# Sequence changes in a nanobody against a winged helix-turn-helix regulator

The target is a winged helix-turn-helix transcriptional regulator from Rhodospirillales: MVSRALAEQYQARFGLSIPEWRVMANLGRAAPMSANEVAERTSMDKVKVSRAISRMQSAGLLKRETDPRDHRVSSLKLSARGKRIYDKIAPMALAWEQEFLSVLSEREIAAFDKILAKLDKRIRE

The starting nanobody binder, numbered sequentially along its chain: QVQLVESGGGLVQAGGSLRLACIASGRGASIYPMAWFRQAPGKEREFVAAIRASSLSTYYGESVKGRFTISRDNAKNTVYLQMNRLKPEDTAVYFCAALSFLALSLDGEDAVYFWGQGTQVTVSS

This is the structural model for those sequences.
């Protein structure tokens, strides 16, 4: 729910589909990586990953690099334009979250923080 | 929008101690969970510790439990990492991170909105 609202802002502002956003997020954190590594990290089917990469490459958002020692190996990273978009997403996500939480008082924020800590504890056992 | 500045890194002998500090500035910085990650040469970035703002719930990576203590001073918007009984294996660049308030699992890079530039810690034998 919260994730969907944020994704709509990315799609509207940058024209990124959800698969493309997931590829961009992984390359922004941990490039370079192969398409197989992207598929593993995103838990996306390889066909979806391949299509997203192709669209992003056509849009100038990522690059393939060939390993100088083995030209059959390629890896992906964001282009300069792709990196600039990626760098804007964290501030947008923070701003969205701050606006989302702004309906809560300071007391409610503190209580919600404690609730989240309890739920995190339950997940870890 | 949020800026993180680490300090306190340096060279220390095995068995020694260091205290890192991370000062957060920017709108809303006081409510977000904060964490430390580290990256040794040739390795992936590793979760070290995290702390929530209000509950002060803390979380530690297995390799540092019992030796490291994370704390925060909300009046100064500062998060500390007390590192005791340091080992050569603790040698790394240590990064401060600000995480999404809504994150349930604070040990993943997926929750990180902002990174500091890092401070080097070197533990000699």
């Amino acid at each position: 729910m919260v994730s969907r609202a944020l994704a709509e802002q990315y799609q509207a502002r940058f024209g990124l589909s959800i698969p493309e956003w997931r590829v961009m997020a992984n390359l922004g954190r941990a490039a370079p990586m192969s398409a197989n590594e992207v598929a593993e990290r995103t838990s996306m089917d390889k066909v979806k990953v391949s299509r997203a990469i192709s669209r992003m490459q056509s849009a100038g958002l990522l690059k393939r690099e060939t390993d100088p020692r083995d030209h059959r190996v390629s890896s992906l990273k964001l282009s300069a334009r792709g990196k600039r978009i990626y760098d804007k997403i964290a501030p947008m996500a923070l701003a969205w979250e701050q606006e989302f939480l702004s309906v809560l008082s300071e007391r409610e924020i503190a209580a919600f923080d404690k609730i989240l800590a309890k739920l995190d504890k339950r997940i870890r056992e | 929008q949020v800026q993180l500045v680490e300090s306190g890194g340096g060279l220390v002998q095995a068995g020694g101690s260091l205290r890192l500090a991370c000062i957060a500035s920017g709108r809303g910085a006081s409510i977000y969970p904060m964490a430390w990650f580290r990256q040794a040469p040739g390795k992936e970035r590793e979760f070290v510790a995290a702390i929530r703002a209000s509950s002060l719930s803390t979380y530690y990576g297995e390799s540092v439990k019992g030796r490291f203590t994370i704390s925060r001073d909300n009046a100064k918007n500062t998060v500390y990492l007390q590192m005791n009984r340091l080992k050569p294996e603790d040698t790394a660049v240590y990064f401060c991170a600000a995480l999404s308030f809504l994150a349930l699992s604070l040990d993943g890079e997926d929750a990180v909105y902002f990174w500091g530039q890092g401070t080097q810690v070197t533990v000699s034998s």

All structures here are predicted, and the binding outcomes are computed from them rather than measured.

## Variant 1

The binder takes histidine in place of Ser55, tryptophan in place of Tyr59 and leucine in place of Phe101. This is predicted to impair binding.

In CDR2, His55 loses serine's hydrogen bonds to the target's Asp113, while Trp59 keeps the bond to target Asp120. In CDR3, the smaller leucine still touches target Leu101 and Phe112 but no longer reaches Ile109, Asp113 or Leu116. The losses at either 55 or 101 could explain the decline. The starting sequence remains the working design.

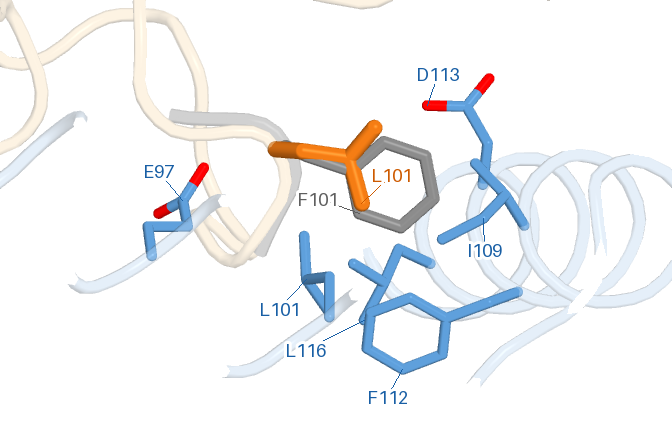
Leucine (new, orange) in place of Phe101 (old, gray), with target residues including Leu101, Phe112 and Leu116 in blue. Only one of the repeated predictions is pictured each time, with dashes for its possible hydrogen bonds; the discussion ignores those that don't recur across predictions.

## Variant 2

With asparagine in place of both Gly28 and Ser100, leucine in place of Phe101 and phenylalanine in place of Leu104, the nanobody is expected to be a much weaker binder.

No reliable pose emerges. Ser100 had hydrogen-bonded to the target's Glu97, and Phe101 and Leu104 both rested against target Leu116. Reshaping these CDR3 neighbors together may spoil their fit.

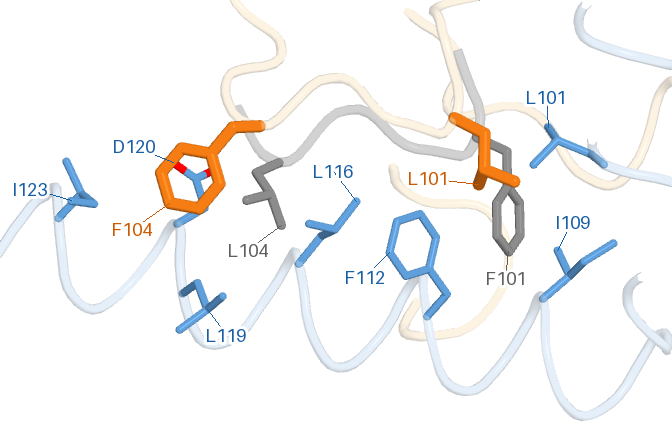
Leucine in place of Phe101 and phenylalanine in place of Leu104, near target Phe112, Leu116 and Ile123.

## Variant 3

Lysine goes in place of both Ile31 and Leu102, phenylalanine in place of Leu104 and isoleucine in place of Asp107. The predicted effect is strongly negative.

The model cannot place this binder confidently. Leu102 had touched the target's Phe100 and Phe112, probably poor surroundings for a charge, and isoleucine cannot reproduce Asp107's salt bridge to target Arg124.

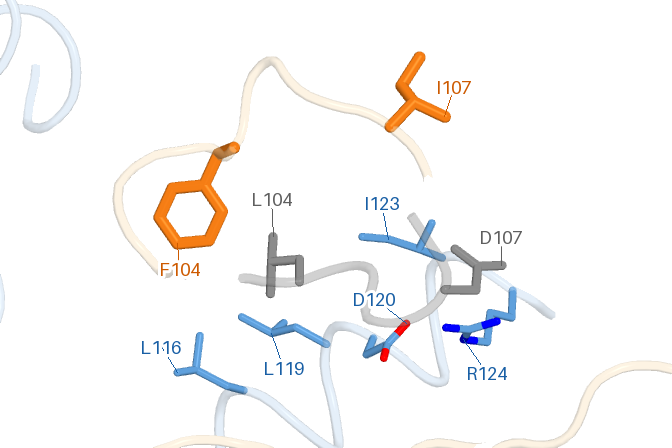
Phenylalanine in place of Leu104 and isoleucine in place of Asp107, overlaid on the earlier pose near target Leu116, Ile123 and Arg124.

## Variant 4

This variant has glycine in place of both Ser100 and Asp107, leucine in place of Phe101 and phenylalanine in place of Tyr113. It is predicted to impair binding severely.

Its pose is uncertain. The changes remove both the Ser100 and Tyr113 hydroxyls, at positions that bonded to the target's Glu97, along with the charge that paired with target Arg124. The glycines may also loosen CDR3.

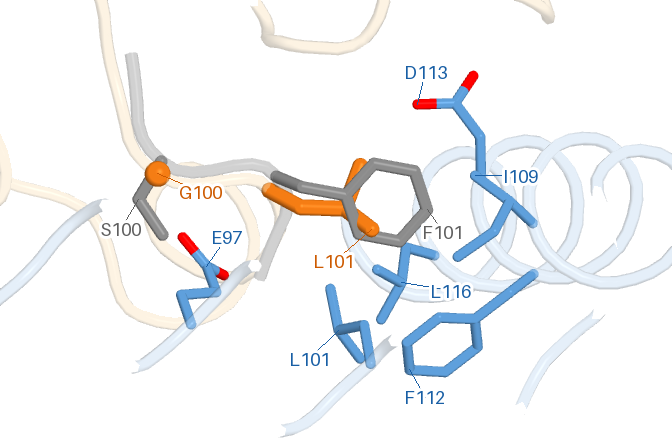
Leucine in place of Phe101 and glycine in place of Ser100, near target Glu97, Phe112 and Leu116.

## Variant 5

Here the binder has leucine in place of Ile31, aspartate in place of Tyr59 and glutamate in place of Asp110. Predicted binding is essentially unchanged, and the working design stays.

Asp59 trades tyrosine's hydrogen bond to the target's Asp120 for a salt bridge with Arg124, but sits close to Asp120's like charge. Glu110 loses the salt bridge to target Arg29, and position 31 remains marginal. Gains and losses may roughly cancel.

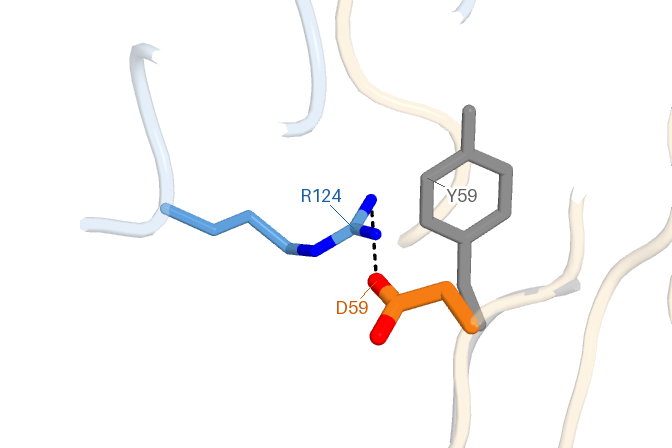
Aspartate in place of Tyr59 beside target Arg124, with the old binder overlaid on the new pose.

## Variant 6

Leucine in place of Phe101, phenylalanine in place of Leu104 and glycine in place of Asp110 give what is expected to be a weaker binder.

The new leucine loses the target's Asp113 and Leu116. Phe104 also leaves Leu116, touching target Leu119, Asp120 and Ile123, and Gly110 cannot form a salt bridge with target Arg29. Poorer coverage of hydrophobic Leu116 is one plausible cost.

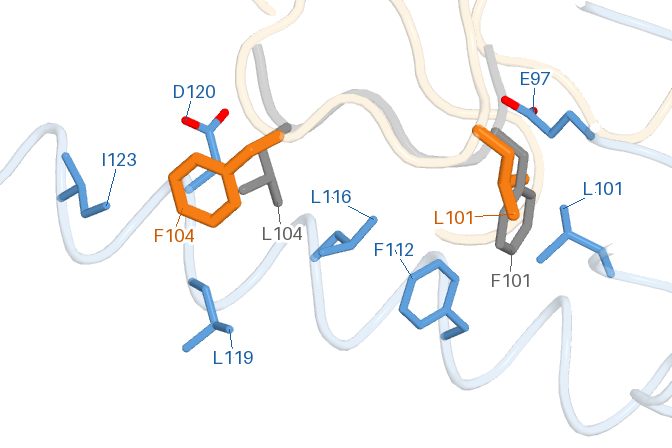
Leucine in place of Phe101 and phenylalanine in place of Leu104, beside target Phe112, Leu116 and Leu119.

## Variant 7

The changes are threonine in place of Ser55, glutamate in place of Ser100, lysine in place of Leu104 and arginine in place of Asp107. The predicted effect is negative and large.

With no dependable pose, only the old contacts offer clues. Glu100 would face the target's Glu97, and Arg107 its Arg124, setting like charges together. Lys104 would bring a charge to hydrophobic target Leu116 and Ile123.

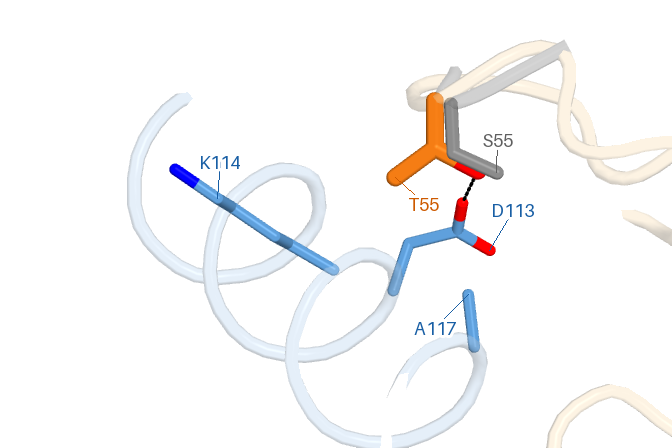
Threonine in place of Ser55, near target Asp113, Lys114 and Ala117.

## Variant 8

Putting glutamine in place of Ser55, isoleucine in place of Leu104 and tyrosine in place of Phe114 is predicted to impair binding.

Gln55 makes no lasting contact, and neighboring Ser54 stops packing against the target's Ala110 and Asp113, suggesting that this spot suits a small side chain. Ile104 shifts from target Leu116 toward Leu119 and Asp120. Tyr114 keeps phenylalanine's contacts with target Pro91 and Leu94.

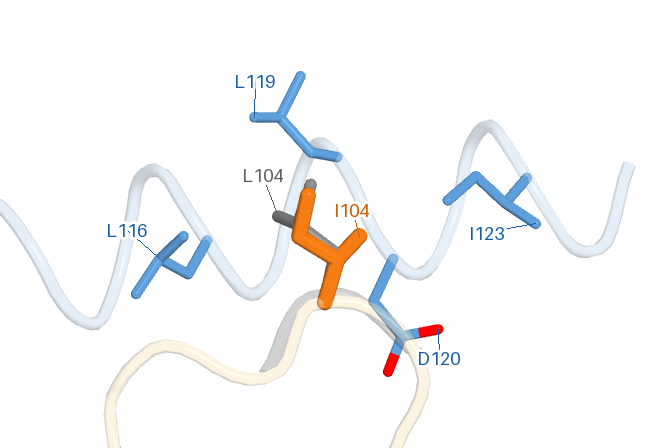
Isoleucine in place of Leu104, among target Leu116, Leu119, Asp120 and Ile123.

## Variant 9

Lysine in place of Tyr32, aspartate in place of Ser55 and tryptophan in place of Tyr59 are tried together. The result is expected to be a far weaker binder.

No trustworthy complex is found. Asp55 would put a negative charge beside the target's Asp113, serine's former partner, and Lys32 removes a ring that lay against target Leu94. Either could be costly.

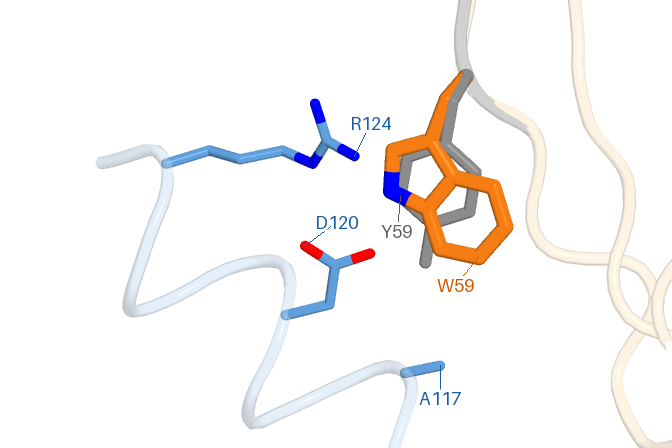
Tryptophan in place of Tyr59, overlaid on the earlier pose near target Ala117, Asp120 and Arg124.

## Variant 10

CDR3 receives asparagine in place of Ser105, isoleucine in place of Val112 and histidine in place of Tyr113. This is predicted to improve binding, and the variant becomes the working design.

Valine had no steady contact, whereas the longer Ile112 lies against the target's Ala90, Ala93 and Leu94. It takes over part of the surface that Tyr113 covered, while His113 makes a backbone hydrogen bond with target Tyr86. Asn105 only grazes the target. The new hydrophobic packing may help, though no change is tested alone.

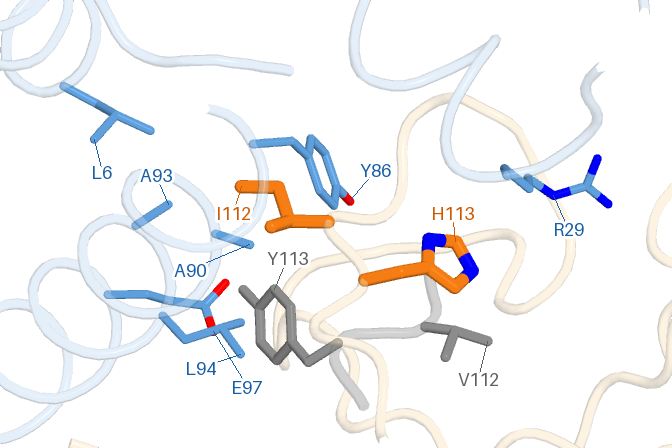
Histidine in place of Tyr113 and isoleucine in place of Val112, near target Tyr86, Ala90, Ala93 and Leu94.

## Variant 11

The new working design takes tyrosine in place of Ile31, alanine in place of Arg52 and threonine in place of Ser55. The predicted effect is sharply negative.

The binder finds no convincing pose. Arg52 had formed a salt bridge with the target's Asp113 and packed along Leu116 and Ala117. Alanine lacks the charge and reach for this, and threonine's extra methyl may disturb position 55's bonds to the same aspartate.

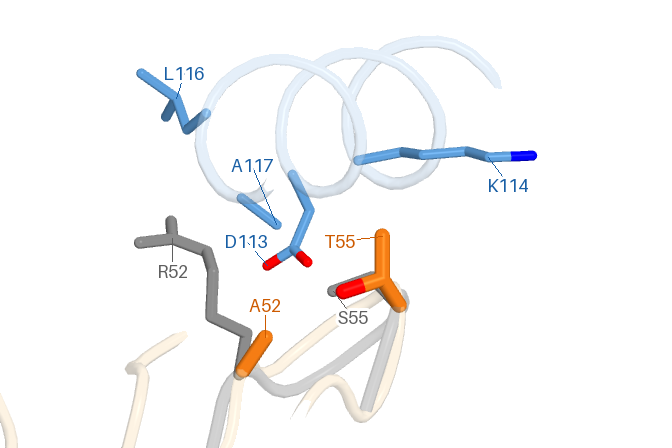
Threonine in place of Ser55 and alanine in place of Arg52, overlaid on the earlier pose near target Asp113, Lys114 and Leu116.

## Variant 12

With asparagine in place of Gly28, phenylalanine in place of Tyr59, leucine in place of Glu109 and tyrosine in place of His113, the nanobody is expected to be a stronger binder. All four changes enter the working design.

In CDR1, Asn28 packs against the target's Gln98 and makes a backbone hydrogen bond with it. Phe59 gives up a hydrogen bond to target Ala117 but packs against it, still touching Asp120, Lys121 and Arg124. Leu109 and Tyr113 both add contact with target Arg29, which also becomes binder Asp107's salt-bridge partner instead of Arg124. The gain may be shared among these sites.

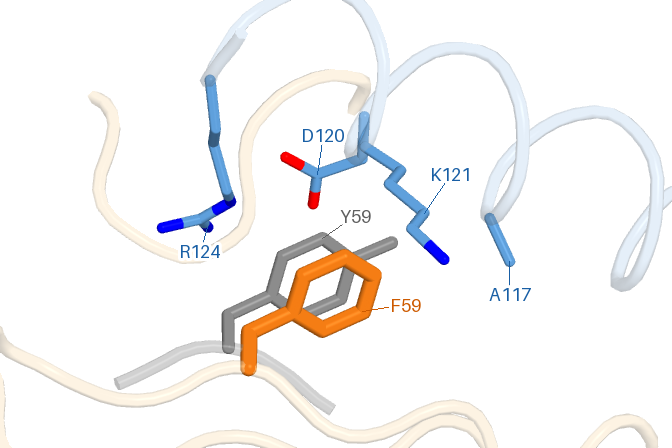
Phenylalanine in place of Tyr59, beside target Ala117, Asp120, Lys121 and Arg124.

## Variant 13

Next come tyrosine in place of Ala53, tryptophan in place of Leu99, lysine in place of Ser100 and asparagine in place of Phe101. They are predicted to impair binding greatly.

The docking is unresolved. Small, polar asparagine seems a poor substitute for a ring that spanned the target's Leu101, Ile109, Phe112 and Leu116. The other changes add bulk where contact was faint and could cause crowding.

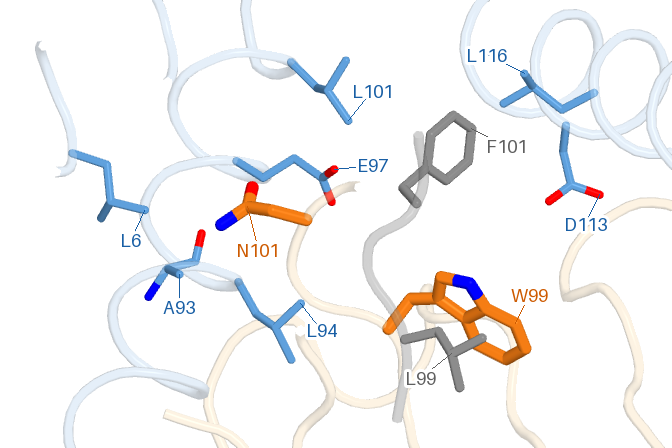
Asparagine in place of Phe101 and tryptophan in place of Leu99, overlaid on the earlier pose near target Leu94, Leu101 and Leu116.

## Variant 14

Tyrosine in place of Arg52, leucine in place of Phe59 and asparagine in place of Tyr113 yield what is expected to be a much weaker binder.

Again there is no credible pose. Tyrosine cannot supply arginine's salt bridge to the target's Asp113, and the other changes remove rings that lay against target Arg124 and Arg29. Any of these losses could contribute.

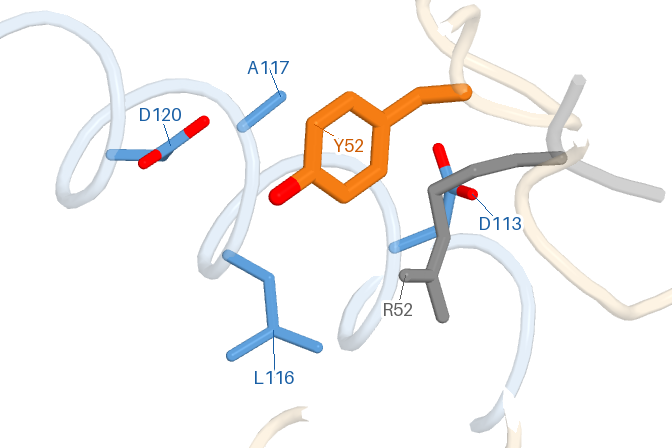
Tyrosine in place of Arg52, near target Asp113, Leu116, Ala117 and Asp120.

## Variant 15

The binder gets phenylalanine in place of Tyr32, tyrosine in place of both Leu102 and Phe114, and proline in place of Leu106. The predicted effect is heavily negative.

Phe32 loses the hydrogen bond to the target's Gln98. Tyr102 and Pro106 lose backbone hydrogen bonds to target Glu97 and Asp120 respectively, and proline has no backbone NH to donate. Tyr114 loses target Ala90. Much of the packing survives, so the missing polar bonds may matter more.

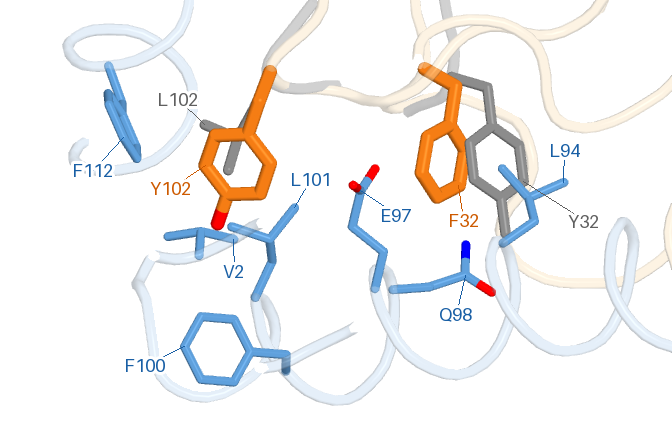
Tyrosine in place of Leu102 and phenylalanine in place of Tyr32, near target Leu94, Glu97, Gln98 and Phe112.

## Variant 16

This variant carries tyrosine in place of both Phe59 and Asp107, phenylalanine in place of Leu109 and tryptophan in place of Ile112. It is predicted to impair binding substantially.

Tyr107 loses the salt bridge and backbone bond to the target's Arg29, and Phe109 moves off Arg29 and Arg41 onto Thr42 and Ser43. Tyr59 hydrogen-bonds to target Asp120, and Trp112 reaches target Leu6 and Trp21, but these new contacts apparently do not compensate.

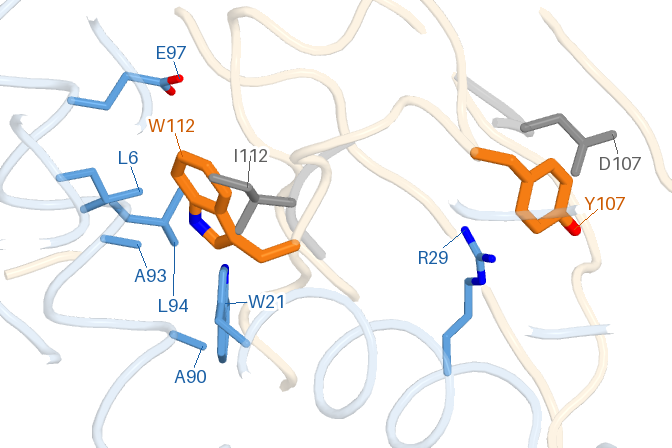
Tryptophan in place of Ile112 and tyrosine in place of Asp107, near target Trp21, Arg29 and Leu94.

## What the target wants

Variant 12 is the best design overall, predicted to bind far better than the start, with a moderately confident interface. It retains the new Asn28, Phe59, Asn105, Leu109 and Ile112, with position 113 back at tyrosine.

Its sequence: QVQLVESGGGLVQAGGSLRLACIASGRNASIYPMAWFRQAPGKEREFVAAIRASSLSTFYGESVKGRFTISRDNAKNTVYLQMNRLKPEDTAVYFCAALSFLALNLDGLDAIYFWGQGTQVTVSS

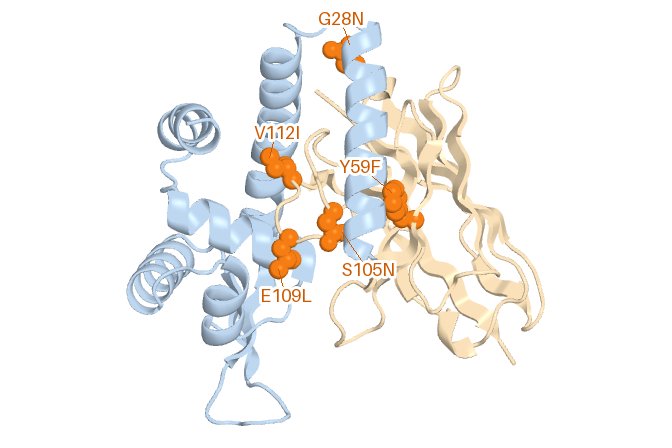
The final complex, with the target pale blue, the binder pale orange and side chains that differ from the start as orange spheres.

Changes always came in groups, so individual preferences are inferred. The predictions favor a hydrophobic CDR3, with Phe101 spanning the target's Leu101, Ile109, Phe112 and Leu116, flanked by binder Leu102 and Leu104. Binder Ile112 suits the nonpolar patch at target Ala90, Ala93 and Leu94.

Around that core, they favor positive Arg52 and small, polar Ser55 against the target's Asp113, and Asn28 and Tyr32 against its Gln98. Target Arg29 is met by negative Asp107 and by packing from Leu109 and Tyr113. Position 59 looks more tolerant, with phenylalanine in the best design and aspartate in a neutral variant.

The predictions argue against shrinking binder Phe101, enlarging Ser55, removing the charge of Arg52 or Asp107, and putting charges at 102 or 104 or proline at 106.